The target is a bacterial VWA domain-containing protein.

Target sequence: MFGSIPPTLTKDPVMTSDLDAVAFAVNPEPRCACLLVLDVSGSMEGERIDALNEGLQVFQDALRQDELAAKRVEVGILSFGDSVRIVQDFVTADEFVAPTLVADGVTPMGEAVEQGLDMIEARKRVYDANGIAFSSTVPGSS

Starting minibinder: PTLFERIAEDAIKSDIDLLILVDKDYPDIYEIDKKGNIYRVRIPKSKPDDLPNAVFEPVANRQ

This is the structural model for those sequences.
């Protein structure tokens, strides 16, 4: 379930995991990707990381209250502290489980944003490969 | 309403992809529209939890 955005080993052919194939077969709703990129560097220790973790619980609860959004919105999480880390690959909001994060490290924010943008684009290619509608239109790239 | 309640409401209503950067001082949000253009949203410091009043600043990669 992890490792969804490794270095570009699958640049052209899109690999669909077994879990994705089952999820798309059961739930063919169009998708929107929502990626959280979360600062867990050492300056977040204490009240800030506690508030972040509480906020993630609130986020999970709010998404689950809307049954259609719970099947349409996919949530992924990157963190950045000592390094950029995929905390959670994209799952539908009804399967999203808020993690408990620990603050540590020095912040590579620019790397996290770049990886996050790449992760969203990679997910859209998975949607496309499985016939799942998503926010439209990457112009004719191949 | 907390920041994450507002982020959840925006995700629920959105028909575009979102990249939401949460930093210790205040969040930035990157919206990716249906054409693939990327916009950076910076929430004003005086209202860090108020996403509907966010100031949108385009990223210099418009087409």
């Amino acid at each position: 379930m992890f490792g969804s955005i490794p270095p570009t080993l699958t640049k052209d052919p899109v690999m669909t995991s077994d879990l994705d194939a089952v999820a798309f077969a059961v739930n063919p709703e169009p998708r929107c990707a929502c990626l959280l990129v979360l600062d867990v560097s050492g300056s977040m220790e204490g009240e800030r990381i506690d508030a972040l973790n509480e906020g993630l619980q609130v986020f999970q609860d709010a998404l689950r209250q809307d049954e259609l959004a719970a099947k349409r919105v996919e949530v992924g999480i990157l963190s950045f502290g000592d390094s950029v880390r995929i905390v959670q690959d994209f799952v539908t909001a009804d399967e999203f489980v808020a993690p408990t994060l620990v603050a540590d490290g020095v912040t590579p924010m620019g790397e996290a944003v770049e990886q996050g943008l790449d992760m969203i684009e990679a997910r859209k290619r998975v949607y496309d490969a499985n016939g799942i509608a998503f926010s439209s239109t990457v112009p004719g790239s191949s | 309403p907390t920041l994450f309640e507002r982020i959840a409401e925006d995700a629920i209503k959105s028909d575009i992809d979102l990249l939401i950067l949460v930093d210790k001082d205040y969040p930035d949000i990157y919206e990716i529209d249906k054409k693939g253009n990327i916009y950076r949203v910076r929430i004003p410091k005086s209202k860090p939890d108020d996403l509907p009043n966010a100031v949108f600043e385009p990223v210099a990669n418009r087409q």

Every structure and binding outcome here was computed, and none was measured.

## Trial 1: F4W, L19Y, K34M

Once F4W, L19Y and K34M were in the binder, predicted affinity was lower than that of the starting design, the first template. F4 had rested against target L52, G55, L56 and F59, L19 against target V37, G116, L117 and I120, and K34 against target S136. Larger rings may have crowded the hydrophobic patches, but the variant could not be placed reliably.

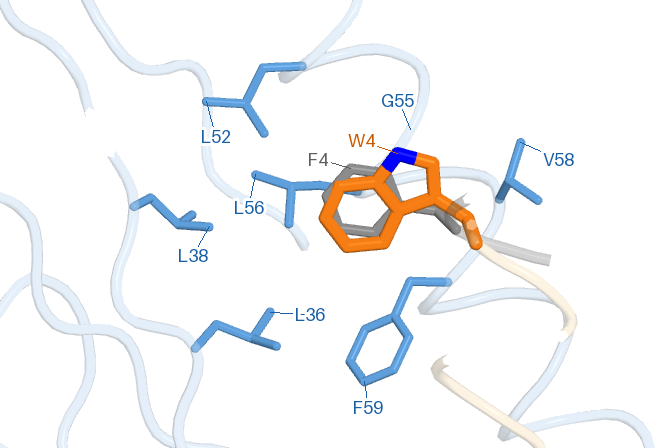
F4W near target L52 and F59, with the old side chain gray, the new one orange and target residues blue. These views use one predicted model apiece and draw its polar contacts as dashes; the text counts only contacts that most of the models share.

## Trial 2: I12L, V22R, D23W

Modelled binding after I12L, V22R and D23W was worse than the template's. Binder I12 had touched target L63, D66 and A69, and binder V22 target L38. Replacing D23 removed a negative charge near target D39, but arginine may have suited the leucine neighbour poorly. No dependable complex emerged to check this.

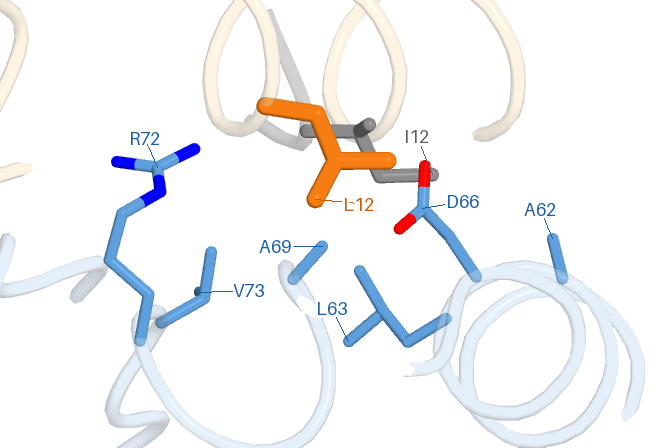
I12L overlaid on the template's pose, near target L63, D66 and A69.

## Trial 3: I12V, K24L, K34M

Together, I12V, K24L and K34M were a predicted loss for binding. Valine shortened the side chain facing target L63, while leucine replaced a flexible lysine beside target S43, M44 and R48. The new contacts were too uncertain to identify a cause.

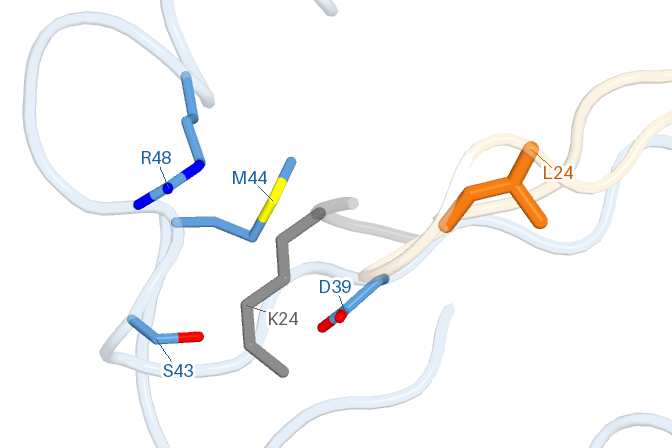
K24L overlaid on the template's pose, near target S43, M44 and R48.

## Trial 4: I12A, D17E

With I12A and D17E, the design was expected to bind more poorly than the template. Binder D17 had hydrogen-bonded to the backbone of target A33 and formed a salt bridge with target K124. Glutamate kept that charge, while alanine removed most of position 12's hydrophobic bulk. Their effects on the interface remained unresolved.

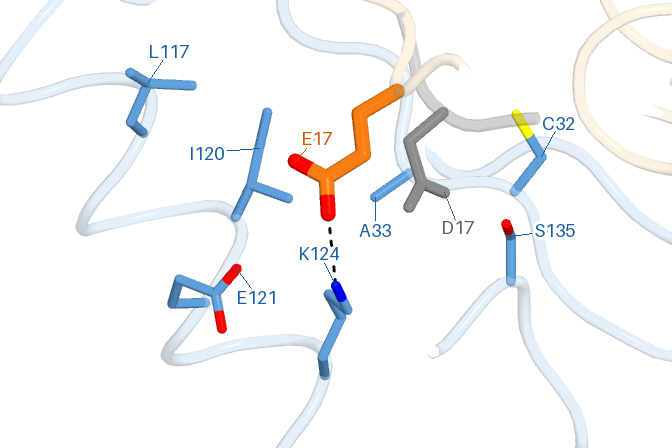
D17E near target A33, I120 and K124.

## Trial 5: I12A, L19F, V22Q

Once I12A, L19F and V22Q were introduced, computed affinity fell. Hydrophobic side chains facing target L63, I120 and L38 became smaller, bulkier and polar, respectively. Any could have spoiled the fit, and the binder's placement was uncertain.

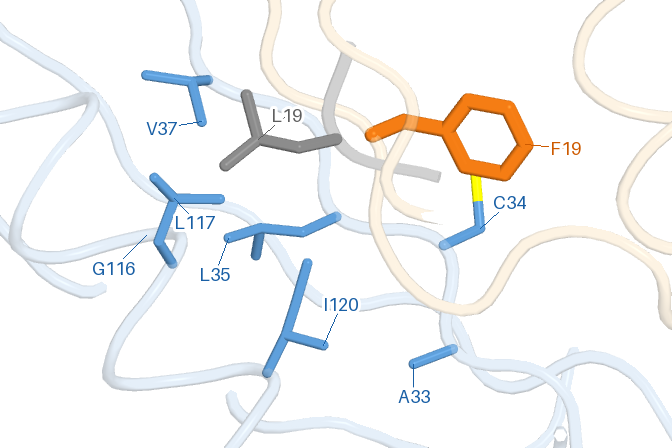
L19F overlaid on the template's pose, near target V37, L117 and I120.

## Trial 6: K24P, P27V

Predicted binding after K24P and P27V was far better, and this variant became the template. P24 touched target D39, M44 and R48, and its backbone hydrogen-bonded to R48. Binder D25 gained a salt bridge to the same arginine, although backbone bonds to target R72 disappeared. V27 had no lasting target contact, but valine favors strands and may have steadied the binder's second one.

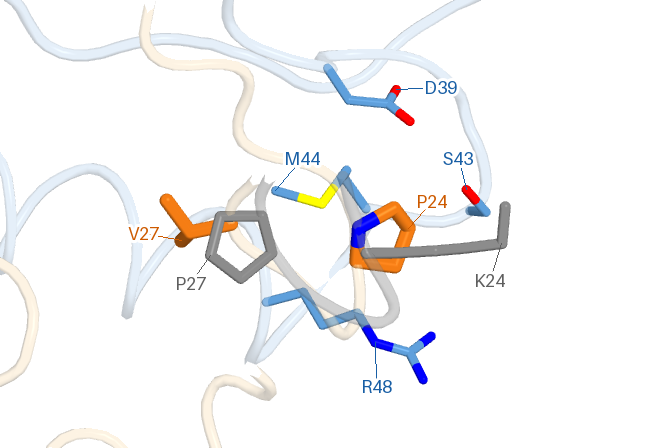
K24P and P27V, with target D39, M44 and R48.

## Trial 7: D17L, L19K, V22N

D17L, L19K and V22N were a large predicted loss. They removed the charge paired with target K124 and put charged or polar groups where the binder had met target V37, I120 and L38. That mismatch may explain why no convincing complex formed.

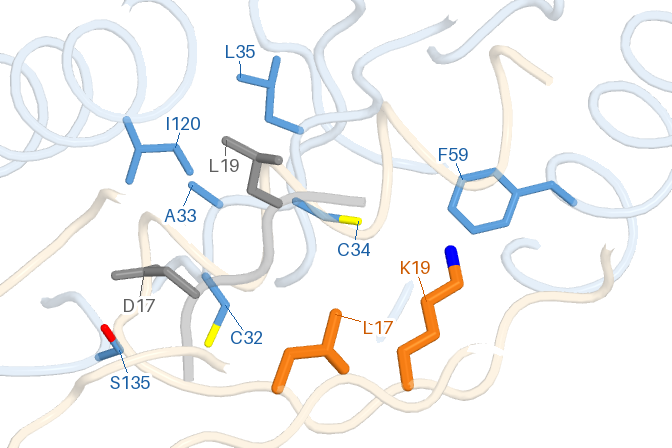
D17L and L19K overlaid on the template's pose, near target A33, L35 and I120.

## Trial 8: L18Q, L19W, P24D

L18Q, L19W and P24D made a much poorer binder in the prediction. Binder L18 had lain against target C34, its backbone paired with target A33 and L35. Polarity there, bulk at 19 or losing proline beside target R48 could each have hurt, but the new arrangement was unclear.

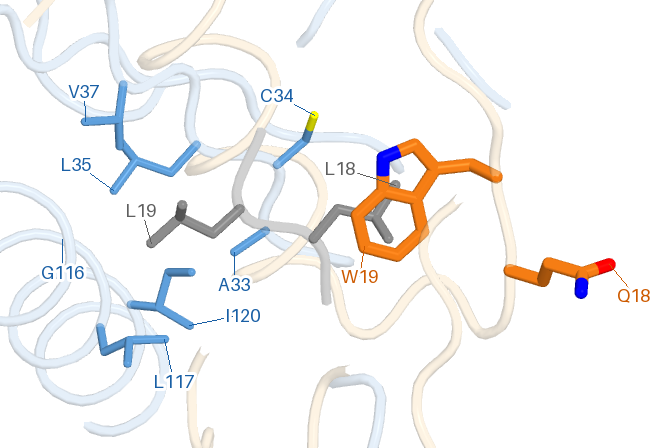
L19W and L18Q overlaid on the template's pose, near target C34, V37 and I120.

## Trial 9: E5R, V22Y, P24K

Once E5R, V22Y and P24K were in place, predicted affinity was much higher, and all were carried forward. Y22 kept the backbone bonds to target V37 and D39 and extended its packing from target L38 and L52 to M44, a plausible benefit. The restored K24 retained the backbone bond to target R48, so that bond did not require proline. R5 only grazed target V58.

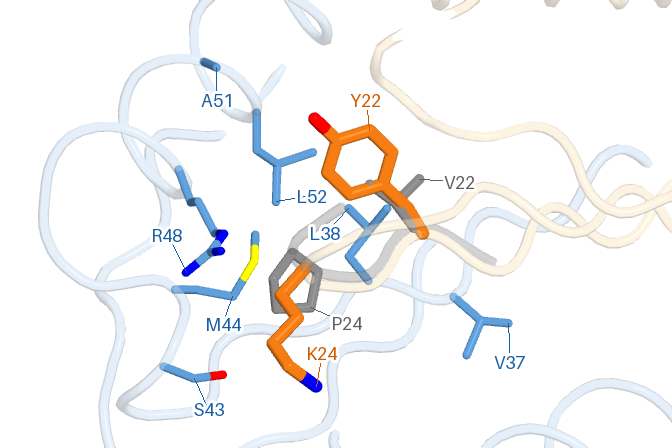
V22Y and P24K near target L38, M44, R48 and L52.

## Trial 10: D17E, Y22V

Computed binding after D17E and Y22V was worse than the template's. E17 gained a hydrogen bond to target S135 but lost the bond to target A33 and the salt bridge to target K124. V22 kept its strand pairing but fell short of target M44 and L52.

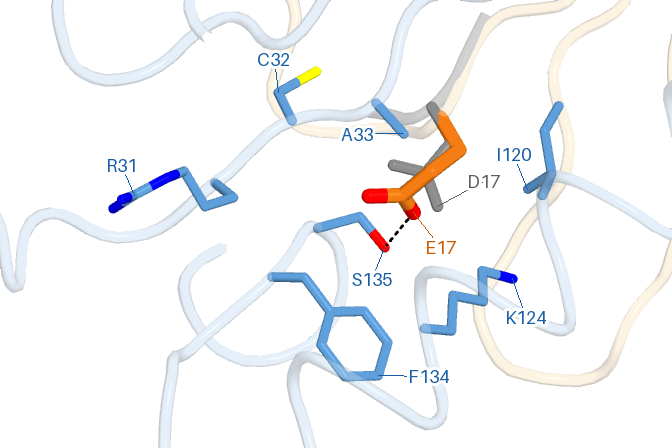
D17E near target A33, K124 and S135.

## Trial 11: A8Y, I20F, L21Y

A8Y, I20F and L21Y were a large loss for modelled binding. Y8 added a hydrogen bond to target D66, F20 preserved the contact with target L36, and Y21 lost target M109 while keeping V37, F80 and V113. These modest shifts do not explain so steep a drop.

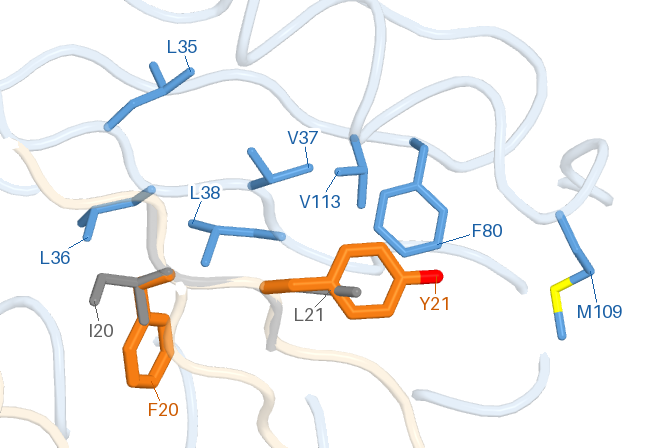
L21Y and I20F near target L36, F80 and M109.

## Trial 12: R5E, D17L, Y22T

With R5E, D17L and Y22T, the design was expected to bind far more poorly. Leucine could not replace aspartate's bonds to target A33 and K124, and threonine lacked tyrosine's reach toward target M44. Either might have mattered, though no trustworthy pose was found.

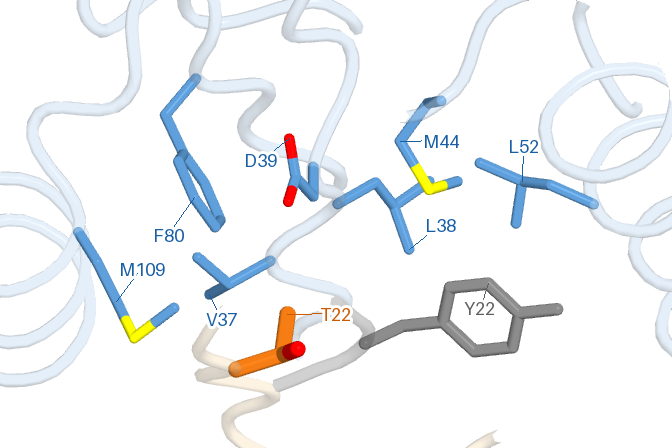
Y22T overlaid on the template's pose, near target L38, M44 and L52.

## Trial 13: R5Y, L18F, E31G

Once R5Y, L18F and E31G were added, predicted affinity dropped sharply. Y5 reached target A62, but F18 lost its packing against target C34, and binder K24 lost its bond to target R48. Position 31 had no stable target contact before or after, though glycine may have loosened its strand.

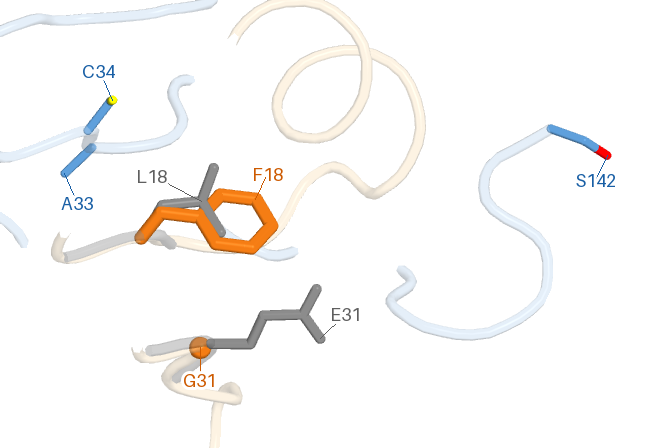
L18F and E31G, with target A33 and C34.

## Trial 14: A11L, D15G, D17L

Modelled binding after A11L, D15G and D17L was far worse than the template's. L11 settled against target C34, F59 and V73, and L17 reached target F134. However, binder positions 15 and 17 lost their salt bridges to target R72 and K124, respectively. The added packing apparently could not compensate.

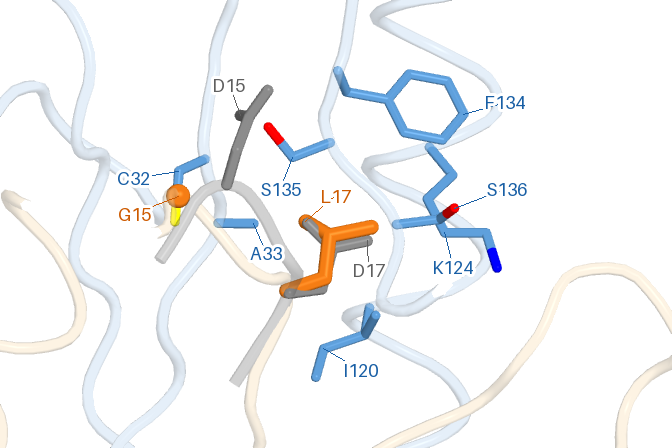
D17L and D15G near target K124, F134 and S135.

## Trial 15: A8K, Y22F

A8K and Y22F were a large predicted loss. K8 traded alanine's contacts with target F59 and L63 for a salt bridge to target D66, while binder F4 lost target L52 and L56, suggesting a displaced helix. F22, lacking tyrosine's hydroxyl, no longer touched target M44.

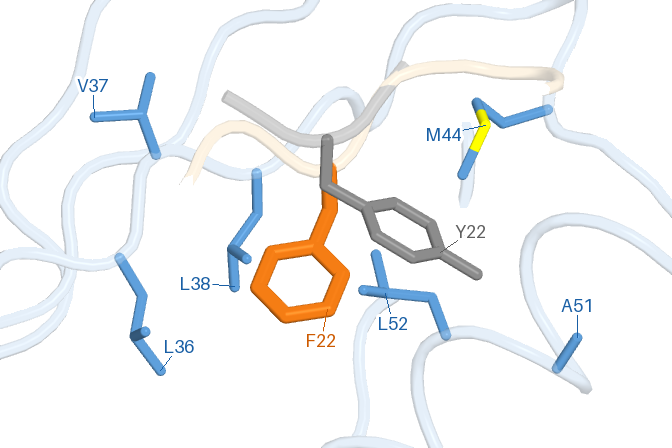
Y22F near target L38, M44 and L52.

## Trial 16: I16V, L21F

With I16V and L21F, the binder was predicted to be on par with the template, which was kept. Position 16 only brushed the target either way. F21 held target V37, F80 and V113 but lost M109, suggesting that this contact was dispensable here.

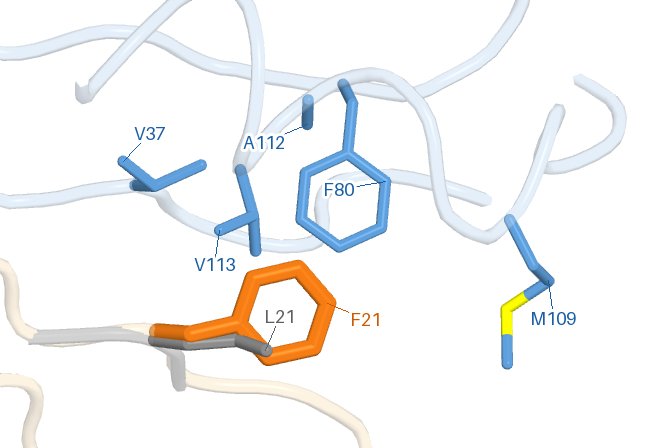
L21F near target V37, F80, M109 and V113.

## Trial 17: R5E, D17E, Y22V

Once R5E, D17E and Y22V were combined, predicted affinity was higher, giving a new template. E5 rested against target V58. E17 hydrogen-bonded to target A33 and S135 and touched F134, while V22 gave up target M44 and L52.

Only R5E separated this variant from trial 10, so glutamate at position 5 made the difference in that background, perhaps by seating the helix better.

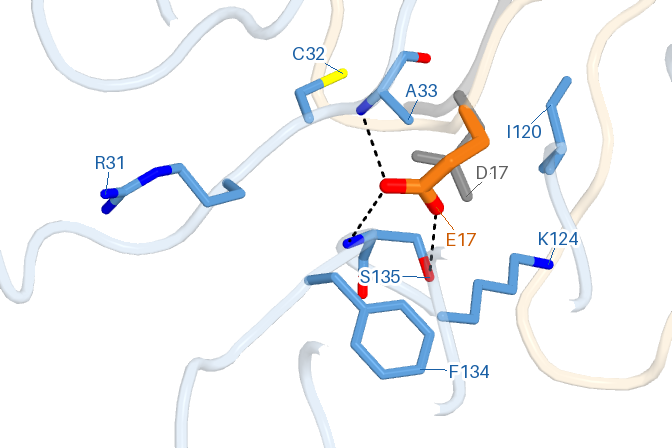
D17E near target A33, F134 and S135.

## Trial 18: L19S, V22N

Computed binding after L19S and V22N was far worse than the template's. L19 had nestled among target L35, V37, G116, L117 and I120, with V22 against target L38. Small polar replacements probably covered these hydrophobic surfaces poorly, and the binder could no longer be positioned with confidence.

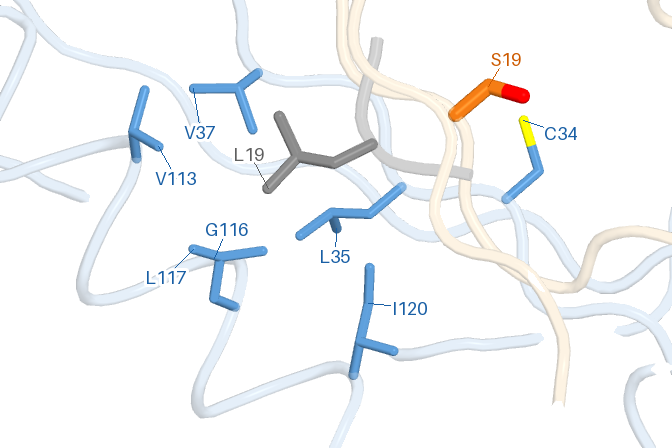
L19S overlaid on the template's pose, near target L35, V37 and I120.

## What the predictions favor

The best design came from trial 17: PTLFERIAEDAIKSDIELLILVDKDYVDIYEIDKKGNIYRVRIPKSKPDDLPNAVFEPVANRQ

It differed from the start only by D17E and P27V, yet its predicted binding was far better, with a confidently modelled interface. Neither change was tested alone.

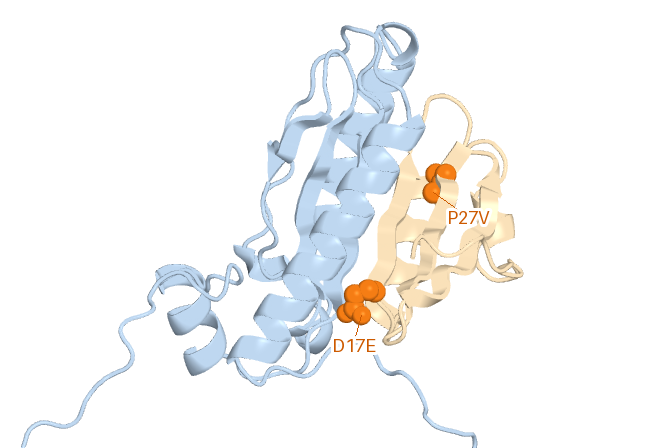
The final complex, with the target pale blue, the binder pale orange and side chains that differ from the start as orange spheres.

The predictions favored a binder strand whose backbone at 18, 20 and 22 paired with target A33, L35, V37 and D39. Its side chains were hydrophobic: leucine at 18 and 19, isoleucine at 20, leucine or phenylalanine at 21, and valine or, depending on background, tyrosine at 22.

On the binder's helix, F4, I7, a small A8 and I12 covered the target surface around F59 and L63, with E5 against target V58. Polar contacts flanked the strand: an acidic residue at 17 bonded to target A33, while the backbone at 24 and the side chain of D25 held target R48. Away from the interface, the best design carried valine in place of proline at 27.

The changes to avoid, though all were tried only in combinations, were leucine at 17, replacements for I12, L18 or L19, bulky residues at 8, and arginine, glutamine, asparagine or threonine at 22.